# Reading the interface of a minibinder against an endoribonuclease

The starting design is a helical minibinder of 94 residues that rests its second and third helices against a largely helical patch of an endoribonuclease. All structures and binding effects described here are computed predictions, not laboratory measurements.

Starting design: GLSEEERRRRYREFRREAKEALRYLRRELERMEADENPSREAKRALRMVKGYVGIIRGYAASAEQSGDYAYYRKEVEKYARKAREAVERYRAAR

Target sequence: MSLMSNRNNISSGSEWEAKIGYSRAVRMGQLVSVSGTTASGPDGPVGGNDLGEQTREALRRIEAALTEAGASATDVIRTRMYLTDMSRWEEAGIAHGEVFGEIRPATTILEVSALIAPALLIEIEADAVIGD

A model of the two together, with the target as the first chain:
């Protein structure tokens, strides 16, 4: 059976999904990839200038997407955290550890020149493999 | 702005509401976990309930640090609703 027959594109309801061709998450068989996720909100990022809280919010949104895909944080094998200020990496790392301290996925932390809005301090993507 | 007394009162109200939602979901989880030989679809719904419960607990924990209870209350209501929907999916799929 081909992997294409087990594909599920998970939506967040955003109009942009159809316009630029992306999904909140994609499950194909046992694999789940969650798109880059931020703490964005209508009145600015959840957590304001608190990088730890922006990280917690992004991770909660990732956990929600994983949950909708039939996965959980325990299935996560890879995270990538994109920061706008590497000097603050420990704030993000501590918040990441609150979710993943026992799971310990393969993790990357990078500094980027910008995220889609200047008040966003972090964007996170995750990959999971669901067990039988 | 709000006095310290009023902020503490609003925080206690939020905590109570989150606990009430979690109490209901915990009882449903106990019933579902006691079920022998659930279908694959029921197992998926159970995992969804567990995931949403974890998210609700995370918002409750963050509220002590932020002081912005309106957002966290709204998110708790959202994920409590999603968890109840997953309970209904479990029941339909068992």

Along binder helix 2, R47 hydrogen-bonds to the backbone of target G70, M48 and Y52 lean on target T67, and I55 covers target E63 and A64. Binder Y59 lies against target E57 and R60 and hydrogen-bonds to the former, while binder S62 hydrogen-bonds to target E53 and R60. From helix 3, Y71 meets target V46 and E57, Y72 hydrogen-bonds to target E53, Y79 rests on target A64, and K82 pairs with target E68.

Every replacement is made in the binder, on the current lead, meaning the best design so far.

## 1. G51L/Y59W

Q: What follows from enlarging two helix 2 residues with G51L/Y59W?

A: The design ranks far below the start, which remains the current lead. It has no reliable predicted placement, so its new contacts are unknown. Leucine may crowd target T67, which G51 only grazes, and tryptophan lacks the hydroxyl that Y59 offers target E57. Either could be responsible.

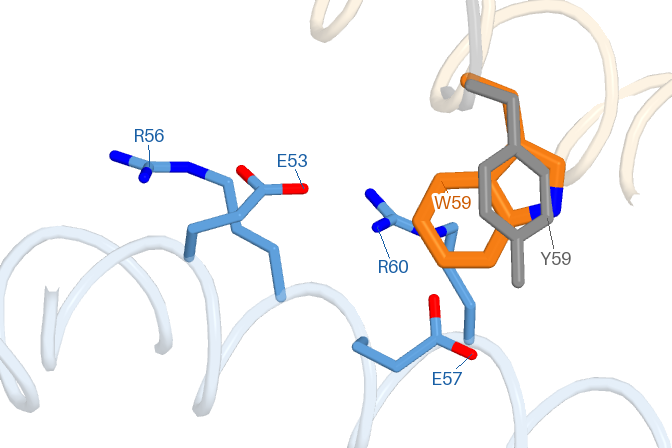
Y59W is overlaid on the earlier pose near target E53, R56, E57 and R60, with the old side chain gray, the new one orange and target residues blue. Here and below, any dashes link polar atoms that lie close in one sampled model; the text counts only contacts that most of the models share.

## 2. M48R/S62D

Q: How does helix 2 take the added charges of M48R/S62D?

A: The modelled interaction gets weaker, and the pair is dropped. R48 keeps methionine's contact with target T67 and adds a hydrogen bond to the backbone of target E68. D62 trades serine's hydrogen bonds for a salt bridge to target R60, but sits near the negative target E57. Binder Y52 gains contact with target E68, while I55 loses target E63. Repulsion and lost packing may outweigh the gains.

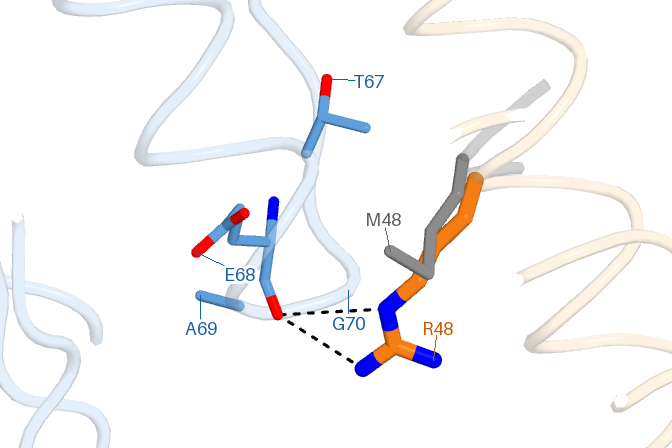
M48R is shown with target T67, E68, A69 and G70.

## 3. I55A/Y59E

Q: What does I55A/Y59E do in the middle of helix 2?

A: The modelled interface deteriorates sharply, and no dependable arrangement emerges. Alanine offers much less surface than isoleucine to target E63 and A64. Glutamate would put a negative charge beside target E57, formerly the tyrosine's hydrogen-bond partner. Both are plausible costs, and neither replacement is kept.

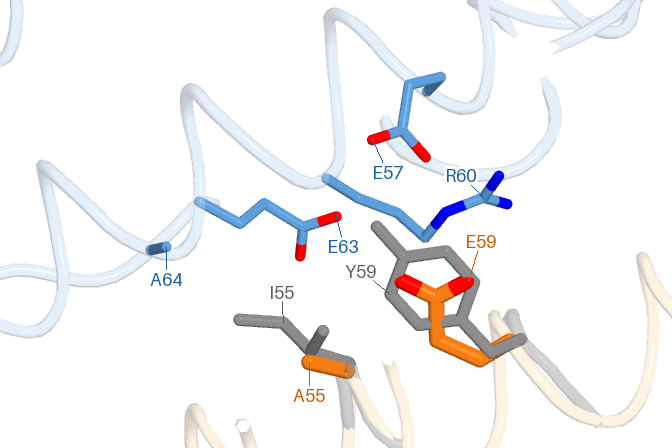
I55A/Y59E is overlaid on the earlier pose beside target E57, R60, E63 and A64.

## 4. R47K

Q: Does R47K, an exchange of positive residues on helix 2, matter?

A: The modelled interaction gets stronger, and this design becomes the current lead. Where arginine hydrogen-bonds to the backbone of target G70, lysine lies along the target loop of G70, A71 and S72 and forms a salt bridge with target D75. The gain belongs to this replacement alone, probably because the slimmer side chain fits the loop while bringing its charge to the aspartate.

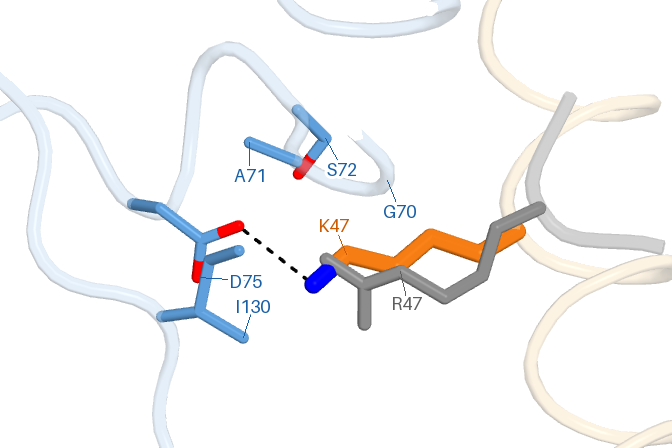
R47K appears among target G70, A71, S72, D75 and I130.

## 5. E17A/Y72F

Q: How does E17A/Y72F, on helices 1 and 3, fare?

A: It ranks higher, and both replacements join R47K in the current lead. Binder position 17 makes no lasting target contact before or after. F72 stays against target V46 but, lacking a hydroxyl, gives up the hydrogen bond to target E53. Binder M48 also leaves target T67, and binder E75 approaches the like-charged target E57. These contacts do not explain the gain.

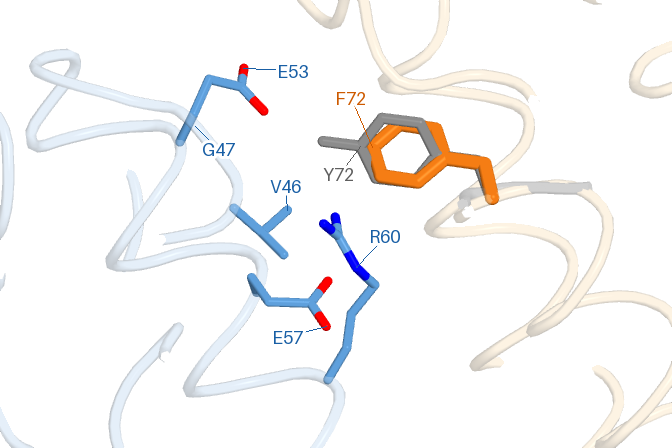
Y72F is shown with target V46, G47, E53, E57 and R60.

## 6. Y52R/I55G

Q: What happens to helix 2 with Y52R/I55G?

A: The modelled interaction gets much weaker, leaving the binder's position uncertain and the current lead unchanged. Arginine replaces the ring on target T67 with a flexible, charged chain. Glycine removes the side chain covering target E63 and A64 and may also loosen the helix. Their effects cannot be separated here.

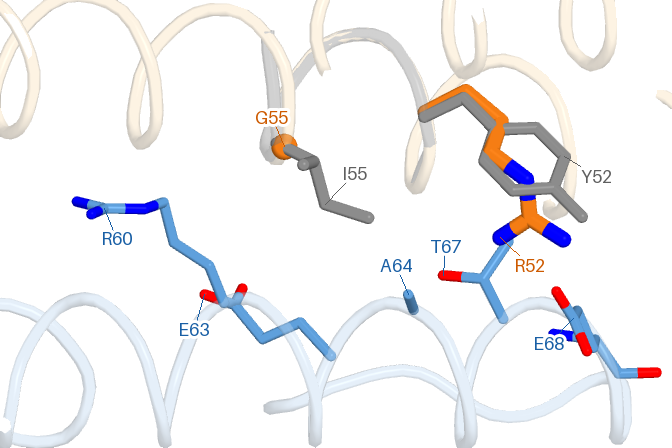
Y52R/I55G is overlaid on the earlier pose near target R60, E63, A64, T67 and E68.

## 7. Y59L/Y71R

Q: Where does Y59L/Y71R, which changes a tyrosine on each contacting helix, rank?

A: Far lower, so it is set aside. L59 still touches target R60 and R71 still touches target V46, but neither reaches target E57. The tyrosines' hydrogen bonds to that glutamate vanish, as does the one Y71 makes to target R61 in the current lead. Binder K47 also loses a hydrogen bond to the backbone of target G70, and F72 leaves target V46. Dismantling the network around target E57 is a likely cause.

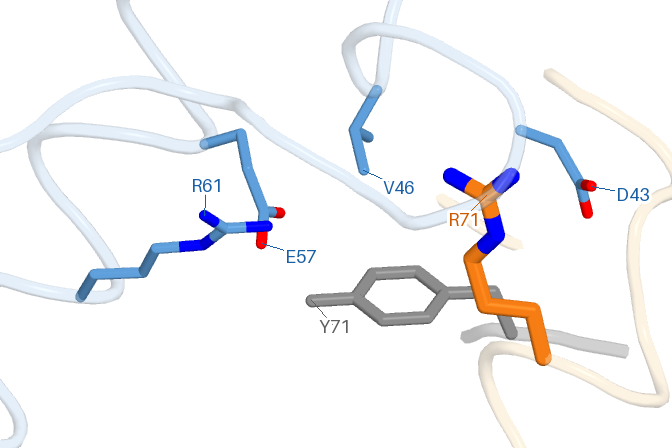
Y71R is shown with target D43, V46, E57 and R61.

## 8. S62W/Q65M

Q: What comes of making late helix 2 more hydrophobic with S62W/Q65M?

A: The modelled interface deteriorates greatly, and the pair is discarded. In the current lead, S62 only brushes target E53 and R60, and Q65 only brushes target E53 and R56. The new design cannot be placed with confidence, but bulky or oily side chains may suit this charged patch poorly.

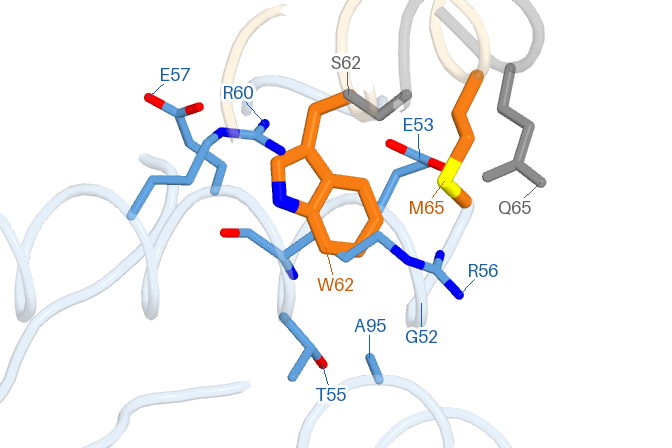
S62W/Q65M is overlaid on the earlier pose, with target residues including E53, R56, E57 and R60.

## 9. I55E/Q65R

Q: How does I55E/Q65R, adding opposite charges to helix 2, compare?

A: It ranks far below the current lead and is not kept. Its predicted arrangement is too uncertain to assign contacts. Glutamate would bring a negative charge to where isoleucine lies against target E63 and A64, and R65 could face target R56 as well as E53. Repulsion is possible at either site.

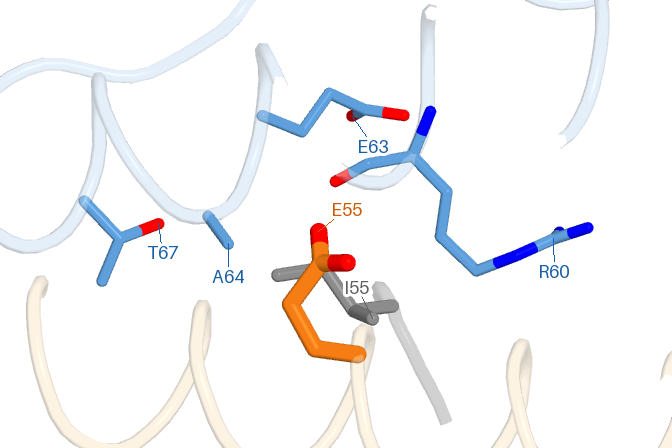
I55E appears beside target R60, E63, A64 and T67.

## 10. Y52N

Q: What is the effect of Y52N alone, on helix 2?

A: The modelled interaction becomes much weaker, so tyrosine stays. Y52 rests against target T67, whereas the shorter asparagine hardly reaches it. The hydrogen bond from binder K47 to the backbone of target G70 disappears too. This suggests that the large ring helps seat this whole end of the helix.

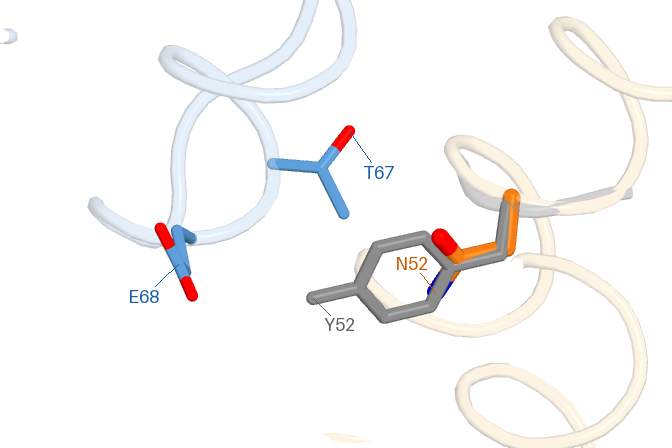
Y52N is shown with target T67 and E68.

## 11. F14L/G58N

Q: What follows from F14L/G58N, on helices 1 and 2?

A: The modelled interface improves, and both replacements enter the current lead. G58 scarcely meets target R60, but N58 lies against it and hydrogen-bonds to it, as suits an amide beside arginine. Binder F72 also shifts from target V46 to R60. Fuller engagement of that arginine may explain the gain, though F14L, with no steady target contact either way, could contribute indirectly.

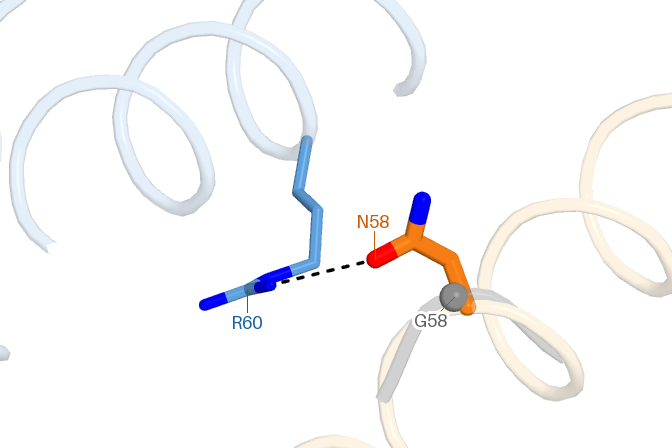
G58N is shown beside target R60.

## 12. G51R/Y71W

Q: How do the larger side chains of G51R/Y71W fare on helices 2 and 3?

A: The design ranks much lower, has no trustworthy placement and is dropped. Arginine may not fit where glycine skims target T67, a reading consistent with design 1. Tryptophan remains aromatic but probably cannot reproduce the hydrogen bonds of Y71 to target E57 and R61, since a tyrosine hydroxyl can both donate and accept.

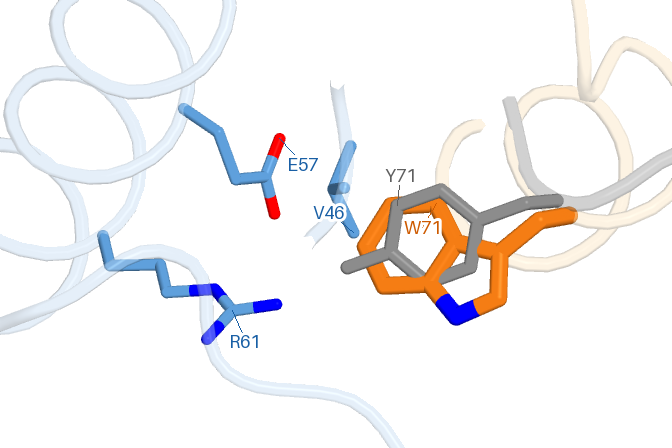
Y71W is overlaid on the earlier pose near target V46, E57 and R61.

## 13. Y52D/I55L

Q: What does Y52D/I55L do on helix 2?

A: A far weaker modelled interaction results, with no settled arrangement, and the current lead stands. Aspartate removes the ring from target T67 and adds negative charge near target E68. Leucine changes the shape presented to target E63 and A64. Given design 10, losing Y52 could be enough, so leucine's own effect remains unknown.

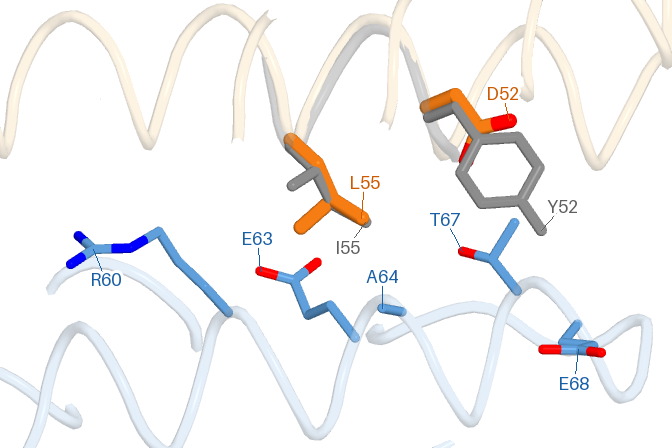
Y52D/I55L is overlaid on the earlier pose beside target R60, E63, A64, T67 and E68.

## 14. I55K/K82Y

Q: Where does I55K/K82Y, adding a lysine to helix 2 and removing one from helix 3, rank?

A: Far lower, and neither replacement is carried forward. No convincing complex is predicted. Although lysine could in principle pair with target E63, its charge may be unwelcome over target A64, where isoleucine sits. K82 only grazes target E68 in the current lead, making I55K the likelier cause, though it is not isolated.

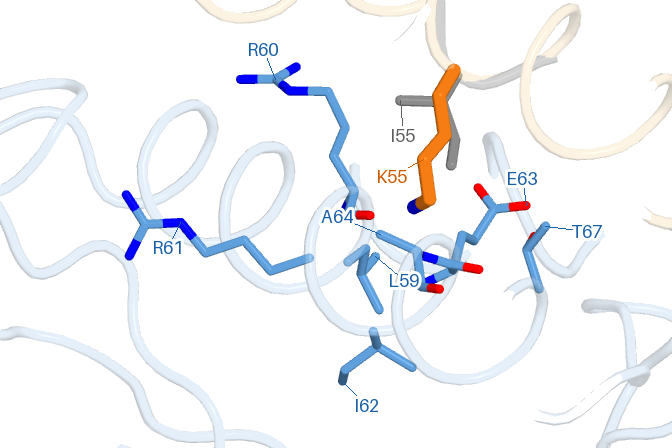
I55K is overlaid on the earlier pose, with target residues including R60, E63, A64 and T67.

## 15. Y79F

Q: Does removing a helix 3 hydroxyl with Y79F matter?

A: The modelled interaction is about the same, and the current lead keeps its tyrosine. Both rings rest on target A64, which suggests that the ring supplies the contact and the hydroxyl adds little.

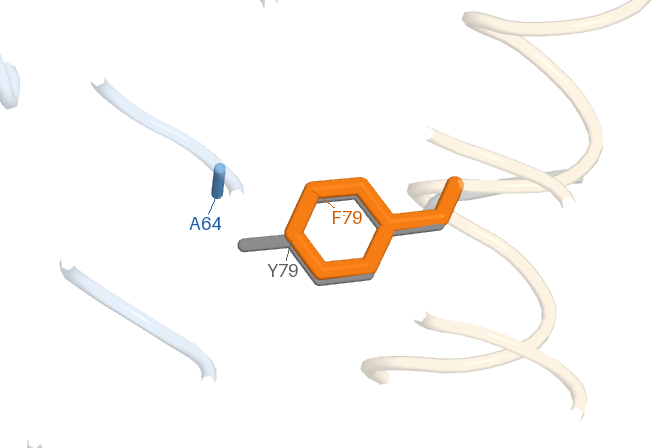
Y79F is shown beside target A64.

## 16. Y52M/Y71L

Q: What happens when Y52M/Y71L puts nonaromatic hydrophobic residues on helices 2 and 3?

A: The modelled interface deteriorates severely, and the pair is rejected. The binder has no reliable position from which to read contacts. Methionine may cover target T67 less well than a flat ring, and leucine cannot make the hydrogen bonds of Y71 to target E57 and R61. Hydrophobicity alone seems insufficient at one or both sites.

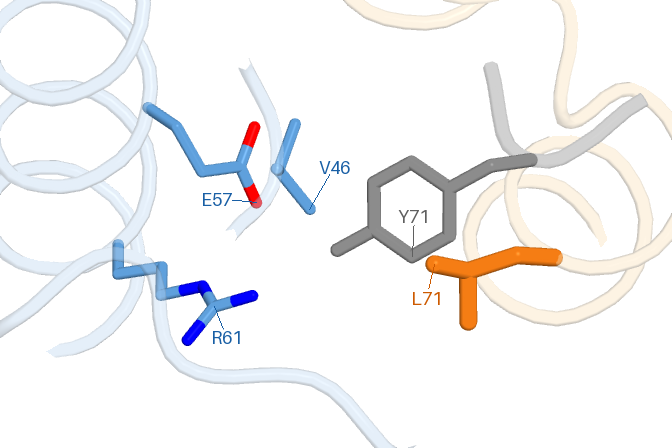
Y71L is overlaid on the earlier pose near target V46, E57 and R61.

## 17. Q65E/F72Y

Q: How does Q65E/F72Y, adding an acid to helix 2 and a hydroxyl to helix 3, compare?

A: It ranks lower, and the current lead holds. E65 loses glutamine's faint contact with target E53 and R56. Y72 exchanges phenylalanine's packing against target R60 for contact with target V46 and hydrogen bonds to target E53 and R60. The contacts do not clearly explain the drop. As in design 5, the version with F72 ranks higher, but a second replacement again clouds the comparison.

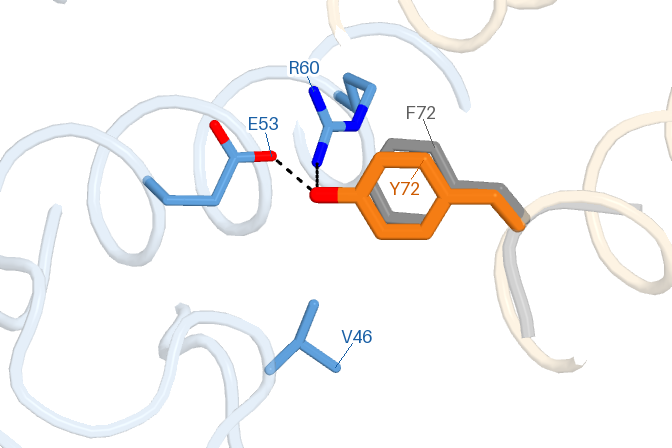
F72Y is shown with target V46, E53 and R60.

## The resulting binder

Design 11 is the overall best, carrying F14L/E17A/R47K/G58N/Y72F. It ranks far higher than the start, and its interface is predicted with confidence.

Final sequence: GLSEEERRRRYRELRRAAKEALRYLRRELERMEADENPSREAKRALKMVKGYVGIIRNYAASAEQSGDYAYFRKEVEKYARKAREAVERYRAAR

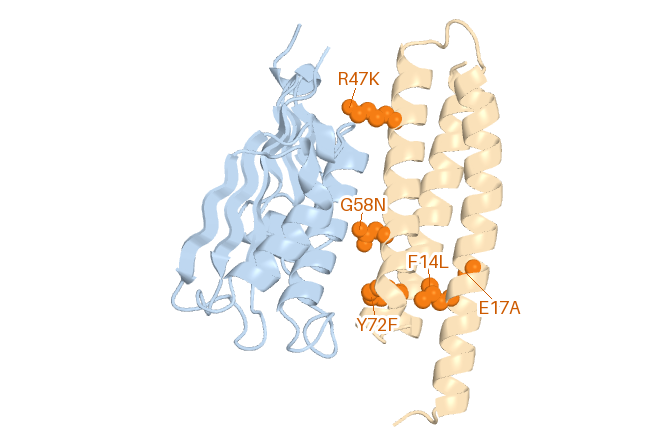
The whole final complex shows the target in pale blue, the binder in pale orange and the side chains that differ from the start as orange spheres.

## What this target wants from a binder

The predictions favor tyrosines at binder positions 59 and 71, whose rings lie against target E57 while their hydroxyls hydrogen-bond to it, with Y71 also reaching target R61. They favor a large ring at position 52 over target T67 and hydrophobic I55 over target E63 and A64. Of these four positions, only 52 is tested alone. At binder position 79, tyrosine and phenylalanine serve about equally against target A64.

Around this core, lysine is preferred to arginine at binder position 47, where it follows the target loop and pairs with target D75. The best design also meets target R60 with the amide of N58 and the ring of F72, although each arrives alongside another replacement.

The predictions argue against shrinking Y52 and, with the caution due to paired replacements, against replacing Y59 or Y71, making position 55 small or charged, adding bulk at 51 or 62, or placing an acid at 59 or 62 near target E57. Extra hydrogen bonds or salt bridges do not guarantee a stronger modelled interaction, and the favored designs add polar contacts while keeping Y52, I55, Y59 and Y71 seated on the target.